# Designing a minibinder against Lmo2827

The target is the bacterial protein Lmo2827: MRGYYDEISFDVNTTAKKMHLFLLRSIASYDVTPEQWSVLEGIEANEPISQKEIALWTKKDTPTVNRIVDVLLRKELIVREISTEDRRISLLSLTEKGRKETNELRDIVEVSCEKMFAGVERADLEQFTAILKNISTNIE

The starting minibinder is: SVEELAKKTLELAKEVGGRQGYFIALYAEIILEEYRLNGDDPEETIRELEKLFRELERLKAAQ

Every structure and binding outcome here comes from computation, with no experimental measurement behind it.

1. Is Q20->E predicted to raise affinity for the target, lower it or leave it alone? Raise it, by a wide margin. The starting design, with glutamine at this spot on its second helix, has no reliable placement on the target. With glutamate, the binder docks and E20 forms a salt bridge with target R2. The two side chains are nearly the same size, so the new negative charge is the likely cause. This variant becomes the running best.

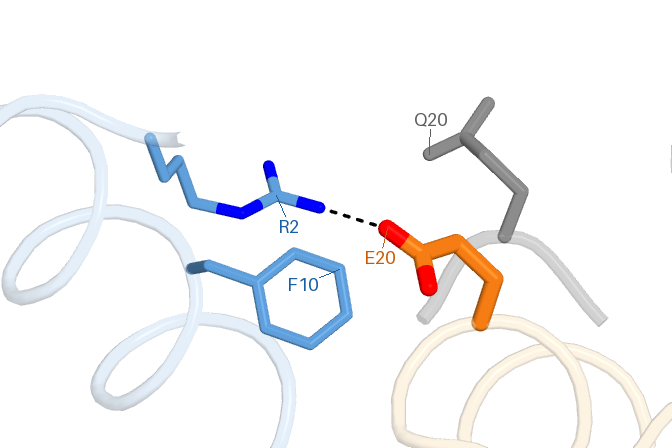
Q20->E is shown with the old side chain in gray, the new one in orange, and target R2 and F10 in blue. Each close-up shows one of several predicted models, with close polar atoms joined by dashes; only those that persist from model to model count as bonds in the text.

2. What is the expected binding outcome of Y22->E? Probably much weaker binding. The tyrosine, on helix 2, rests against target T14 and K18. Glutamate trades that packing for a salt bridge to K18, while binder L26, E34 and L37 lose contacts with target K17, T33 and Q36, respectively. A charge pair seems a poor substitute for a broad aromatic ring here, and Y22 stays.

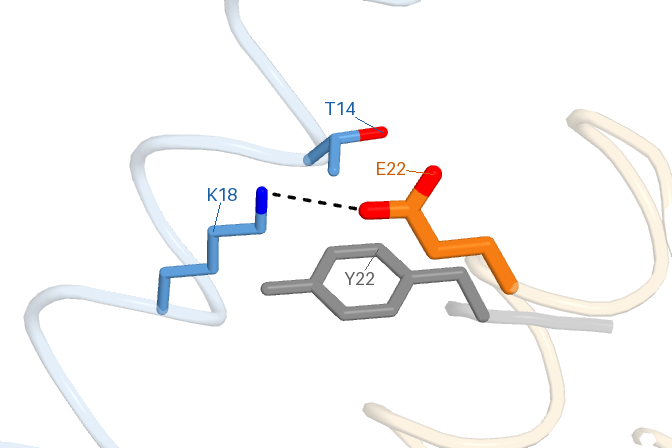
Y22->E is shown beside target T14 and K18.

3. Does the L37->I variant at least match the running best? No, it is predicted to fall far short. Near the end of helix 2, L37 lies against target D31 and T33 and makes a backbone hydrogen bond to Q36. Isoleucine also reaches target A28 and V32, but the hydrogen bond moves to K75, and binder Y27 and E34 lose packing. Branching closer to the backbone may shift how the helix sits, so touching more residues need not mean a better fit. Leucine is kept.

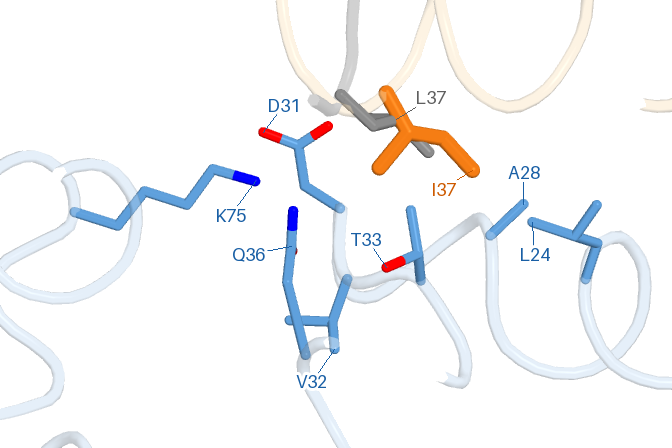
L37->I is shown among target A28, D31, V32, T33, Q36 and K75.

4. Would L37->S help or hurt the interaction with the target? Hurt it badly, by the prediction. Where leucine meets target D31, T33 and Q36, serine leaves the design without a dependable bound structure. Its small, polar side chain probably cannot cover the surface that leucine does, and the edit is dropped.

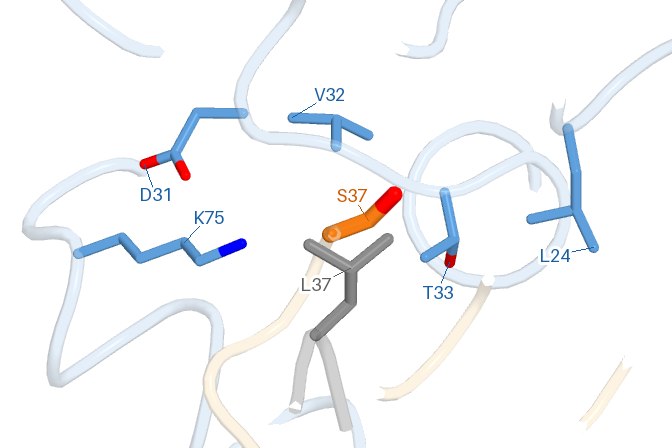
L37->S is shown with target L24, D31, V32, T33 and K75.

5. Do R19->M and F23->V together enhance affinity, reduce it or make no difference? They greatly reduce predicted affinity. Early in helix 2, R19 forms salt bridges with target E7 and D11 and leans on F10, while binder F23 nestles among target F10, N13, T14 and K17. The edits remove a positive charge and a large ring, and no convincing complex remains. Either loss could be responsible, and neither edit is kept.

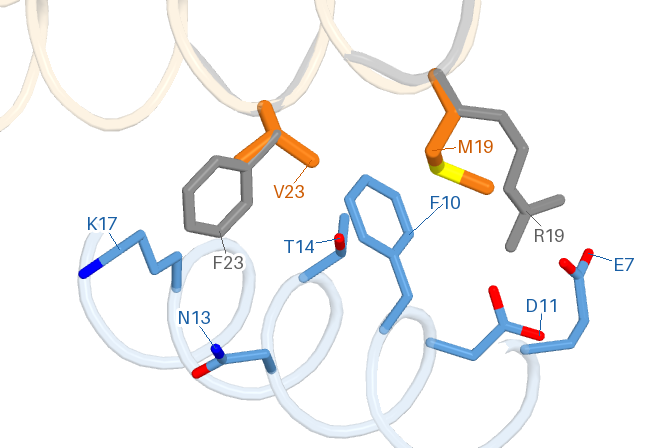
The R19->M and F23->V variant is laid onto the earlier design's pose, beside target E7, F10, D11, N13, T14 and K17.

6. What should we expect from Y27->E? Probably diminished binding. The helix 2 tyrosine lies against target K17, and glutamate keeps that contact while adding a salt bridge. Elsewhere, though, binder R19 switches from target D11 to D6, and binder E34 and L37 lose packing against target T33 and D31. These rearrangements may cost more than the new contacts provide. The running best stands.

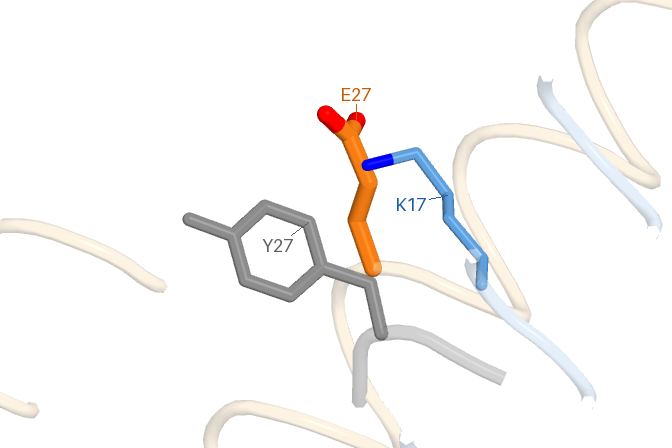
Y27->E is shown next to target K17.

7. Is a variant with L5->M and G21->A at least as good as the running best? Yes, and it is predicted to surpass it. Neither position 5 in helix 1 nor position 21 in helix 2 touches the target consistently, before or after, so contacts do not explain the gain. Alanine favors a helix more than glycine does, and methionine might improve the binder's internal packing, but their effects cannot be separated. Both edits are carried forward.

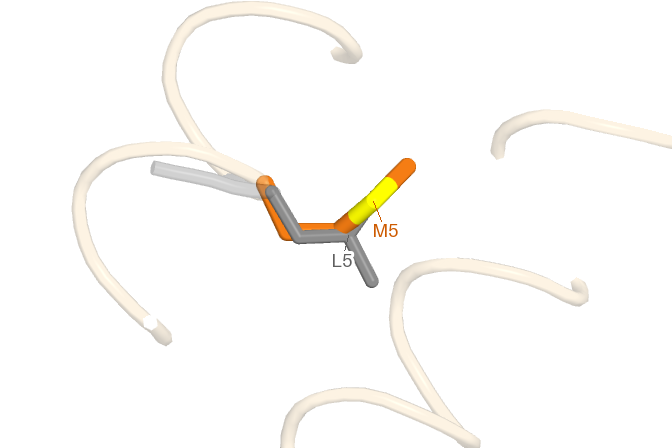
L5->M is shown with no target residue near enough to draw.

8. Would combining Y22->E and L37->I help or hurt? Hurt, in the modelled complex. Glutamate gives up the tyrosine's hold on target T14 and K18 and finds no lasting partner. Isoleucine touches target L24, D31, V32 and T33 but lacks the backbone hydrogen bond to Q36, and binder E33 and E34 lose packing too. Each edit fares poorly alone in an earlier round, so both may contribute, and both are set aside.

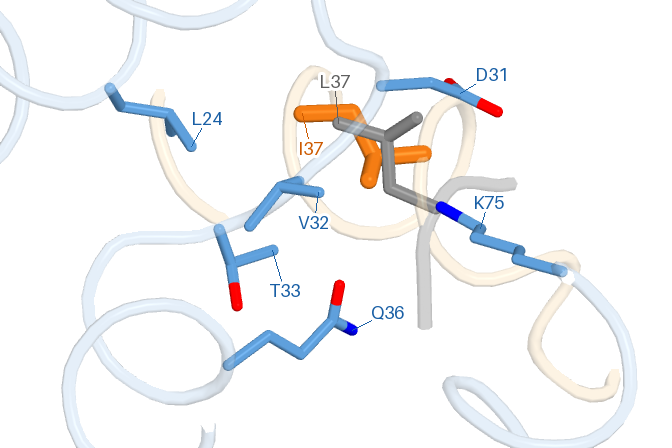
L37->I is shown with target L24, D31, V32, T33, Q36 and K75.

9. Is the variant with R19->E and E34->A affinity-enhancing, affinity-reducing or neutral? Strongly affinity-reducing, as computed, with no trustworthy docking arrangement. Reversing the charge at position 19 would put an acid beside target E7 and D11, where repulsion is likely. Farther along helix 2, alanine removes the side chain that hydrogen-bonds to target H20 and touches L24 and T33. The round cannot apportion the damage, and both edits are discarded.

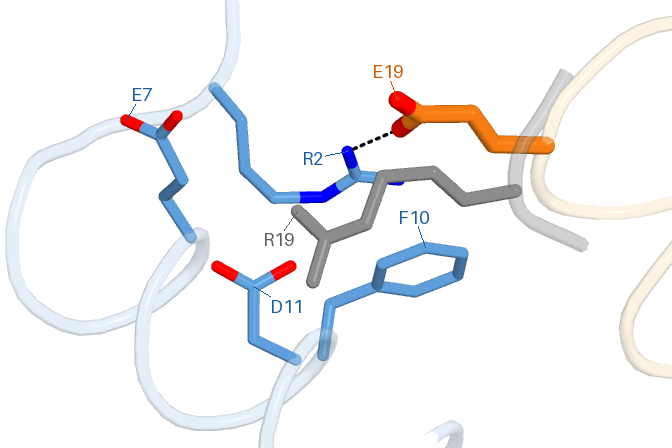
R19->E is shown near target R2, E7, F10 and D11.

10. How is binding expected to respond to I30->F? It probably weakens sharply. I30 sits in the middle of helix 2, against target K17, H20 and L21. Phenylalanine is also hydrophobic, yet the variant finds no well-defined place on the target. Its larger, rigid ring may not fit where the two helices meet, so isoleucine remains.

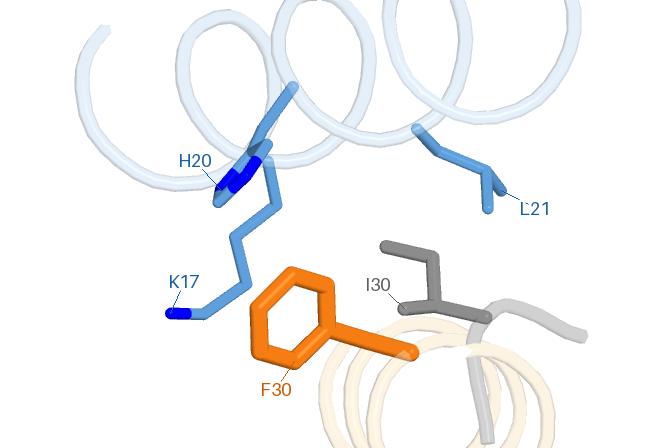
I30->F is shown beside target K17, H20 and L21.

11. Does E20->N clear the bar set by the running best? No, its predicted binding falls short. In the running best, E20 pairs with target R2 and also rests on F10. Asparagine still reaches R2 through a hydrogen bond, but the salt bridge and the F10 contact are gone. Together with round 1, this suggests that the position benefits from a negative charge, and perhaps from glutamate's reach. E20 stays.

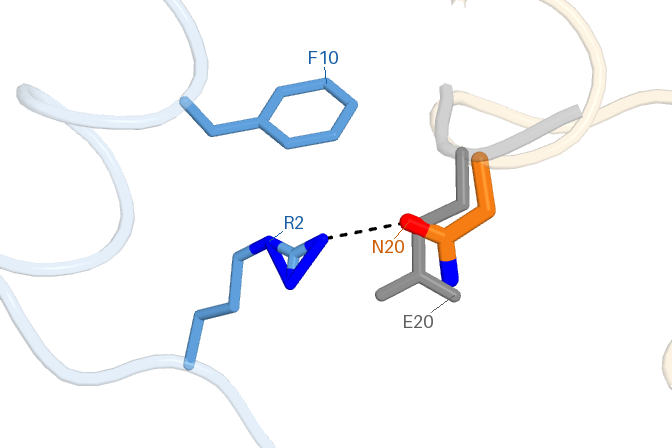
E20->N is shown with target R2 and F10.

12. Would Y27->N help or hurt the interaction? Help, according to the prediction. Tyrosine only lies against target K17, whereas asparagine keeps that contact and adds a hydrogen bond. A compact, neutral amide seems to suit this lysine, perhaps because it engages without the wider shifts seen with glutamate in round 6. The edit joins the running best.

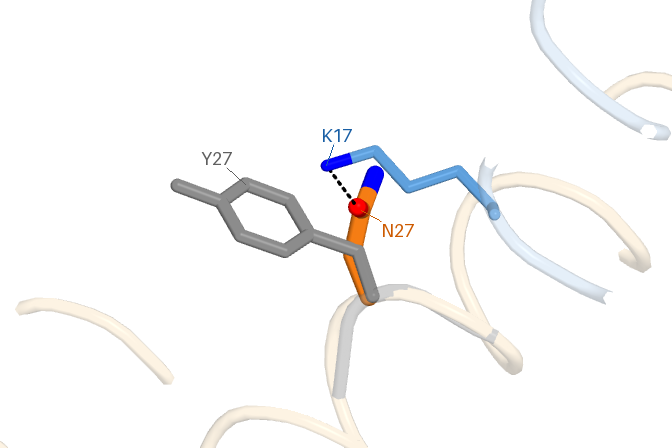
Y27->N is shown alongside target K17.

13. Do N27->D and E29->Q together raise affinity, lower it or leave it unchanged? They lower predicted affinity. Aspartate turns the hydrogen bond with target K17 into a salt bridge. Nearby on helix 2, glutamine retains E29's contact with target L21 but loses its salt bridge to R25. That loss may matter, or an acid at position 27 may be unhelpful, as in round 6. Neither edit is carried forward.

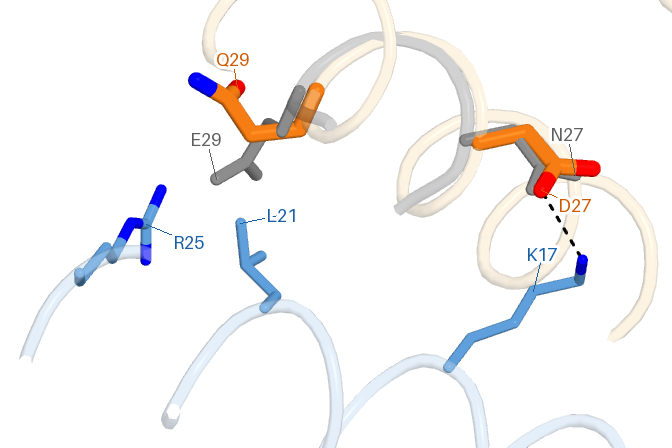
N27->D and E29->Q are shown with target K17, L21 and R25.

14. What is the expected result of pairing F23->L with I30->Y? Probably far weaker binding. Leucine touches the same target residues as F23, namely F10, N13, T14 and K17. Tyrosine keeps I30's contacts with target H20 and L21, extends to L24 and E35, and hydrogen-bonds to H20 and E35. However, binder E34 loses its hydrogen bond to target H20, while binder R19 and E20 let go of target D11 and F10. Crowding at position 30 would fit round 10, though the smaller leucine may also contribute. Both edits are dropped.

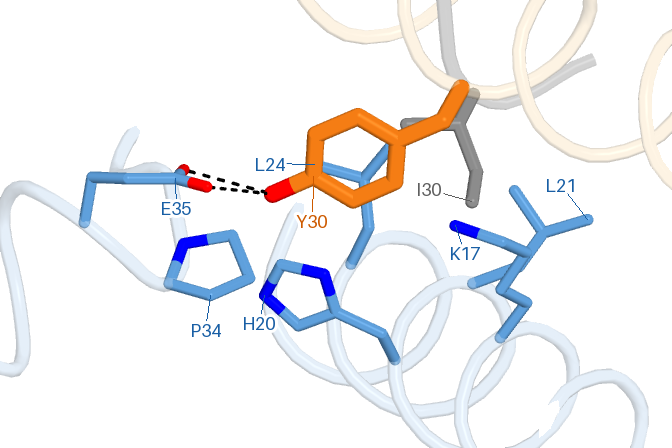
I30->Y is shown among target K17, H20, L21, L24, P34 and E35.

15. Can a variant with Y22->E and E29->Q keep up with the running best? No, it is predicted to trail far behind, with no clear binding mode. The edits take away the ring that lies on target T14 and K18 and the charge that pairs with target R25. Round 2 suggests that losing the tyrosine could be enough, but E29->Q may add to the cost. The running best is unchanged.

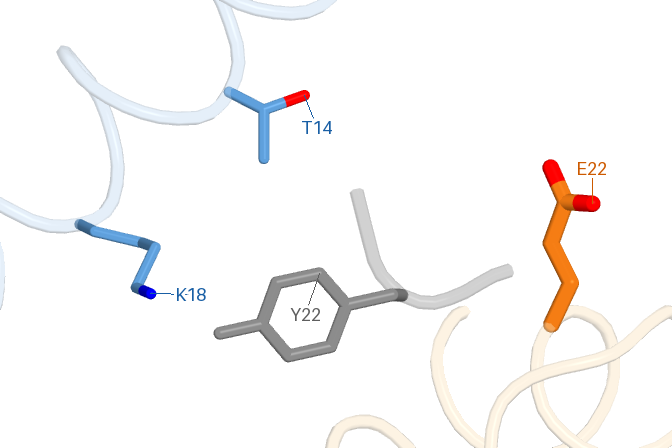
Y22->E is shown near target T14 and K18, with the variant laid onto the earlier design's pose.

16. Does L37->F help or hurt at the interface? It hurts predicted binding considerably. Phenylalanine keeps contact with target T33 and reaches L24 and A28, but loses D31 and the backbone hydrogen bond to Q36. Binder E34 ends up close to the like-charged target E35, and binder R19, E20 and Y22 lose contacts at the far end of the helix. The bulkier ring seems to disturb the whole binding face, so L37 stays.

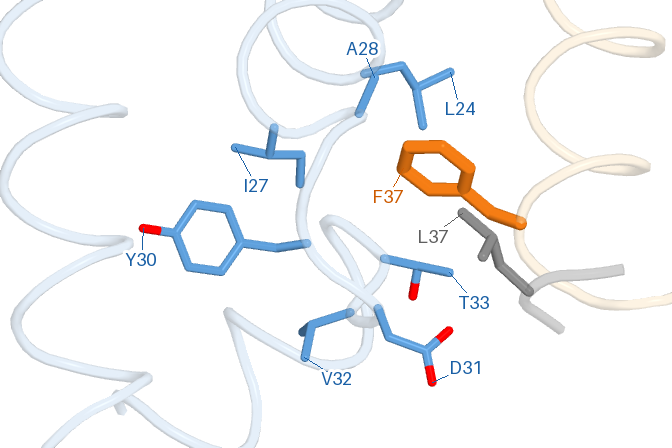
L37->F is shown with target L24, A28, D31, V32 and T33.

17. Are R19->Y and Y22->R, taken together, affinity-enhancing, affinity-reducing or neutral? Heavily affinity-reducing, by the computation. The binder still has an arginine and a tyrosine, but they have traded places, and it no longer docks with any certainty. Tyrosine cannot form salt bridges with target E7 and D11, and arginine would bring positive charge toward target K18. Either mismatch could explain the result, and the swap is not kept.

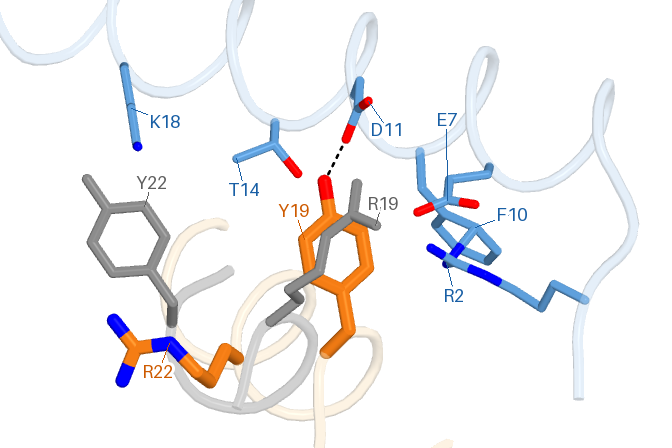
R19->Y and Y22->R are shown with target R2, E7, F10, D11, T14 and K18.

18. What is the expected outcome of Y22->E alone on the present running best? Probably greatly diminished binding. Without the tyrosine against target T14 and K18, the variant has no reliable bound arrangement. This echoes round 2 and suggests that the edits adopted since then do not make the ring dispensable. Y22 is retained.

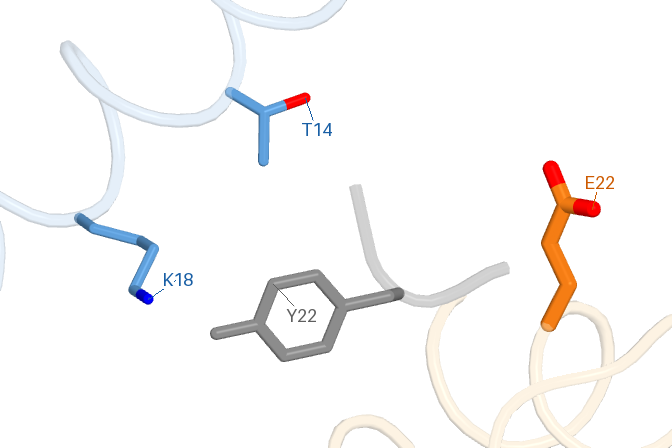
The Y22->E variant is overlaid on the earlier design's pose, beside target T14 and K18.

The best design overall is the one from round 12, carrying L5->M, Q20->E, G21->A and Y27->N. It has a confidently modelled interface and is predicted to bind far better than the start.

Its sequence is: SVEEMAKKTLELAKEVGGREAYFIALNAEIILEEYRLNGDDPEETIRELEKLFRELERLKAAQ

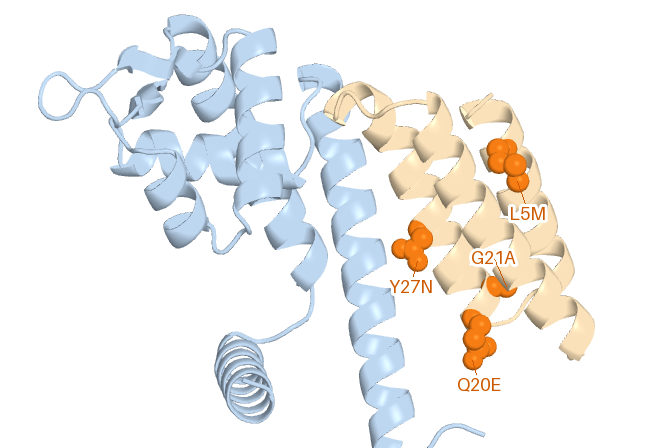
The whole final complex is shown with the target in pale blue, the binder in pale orange and the side chains that differ from the start as orange spheres.

So what does Lmo2827 want from a binder? The predictions favor an interface carried by helix 2, with complementary charges at its start: arginine at position 19 for target E7 and D11, and glutamate at 20 for target R2. Next come aromatic rings, with Y22 on target T14 and K18, and binder F23 among target F10, N13, T14 and K17. Position 27 does best with a neutral asparagine that hydrogen-bonds to target K17. Medium-sized aliphatic side chains are favored farther along, with isoleucine at 30 against target H20 and L21, and leucine at 37 against target D31 and T33.

The best design also pairs binder E29 and E33 with target R25, rests binder L26 on target K17 and K18, and hydrogen-bonds binder E34 and N38 to target H20 and Q36. The evidence is firmest at binder positions 20, 22, 27, 30 and 37, where single edits isolate the effect. Away from the interface, M5 and A21 are favored as a pair.

The predictions argue against acids at binder positions 22 and 27, neutral amides at 20, aromatic rings at 30, and isoleucine, serine or phenylalanine at 37. Every variant that replaces R19 also fares badly, though always alongside another edit. Above all, they favor preserving the fit along the whole helix, since a new salt bridge or extra packing at one position often comes with contacts lost at another.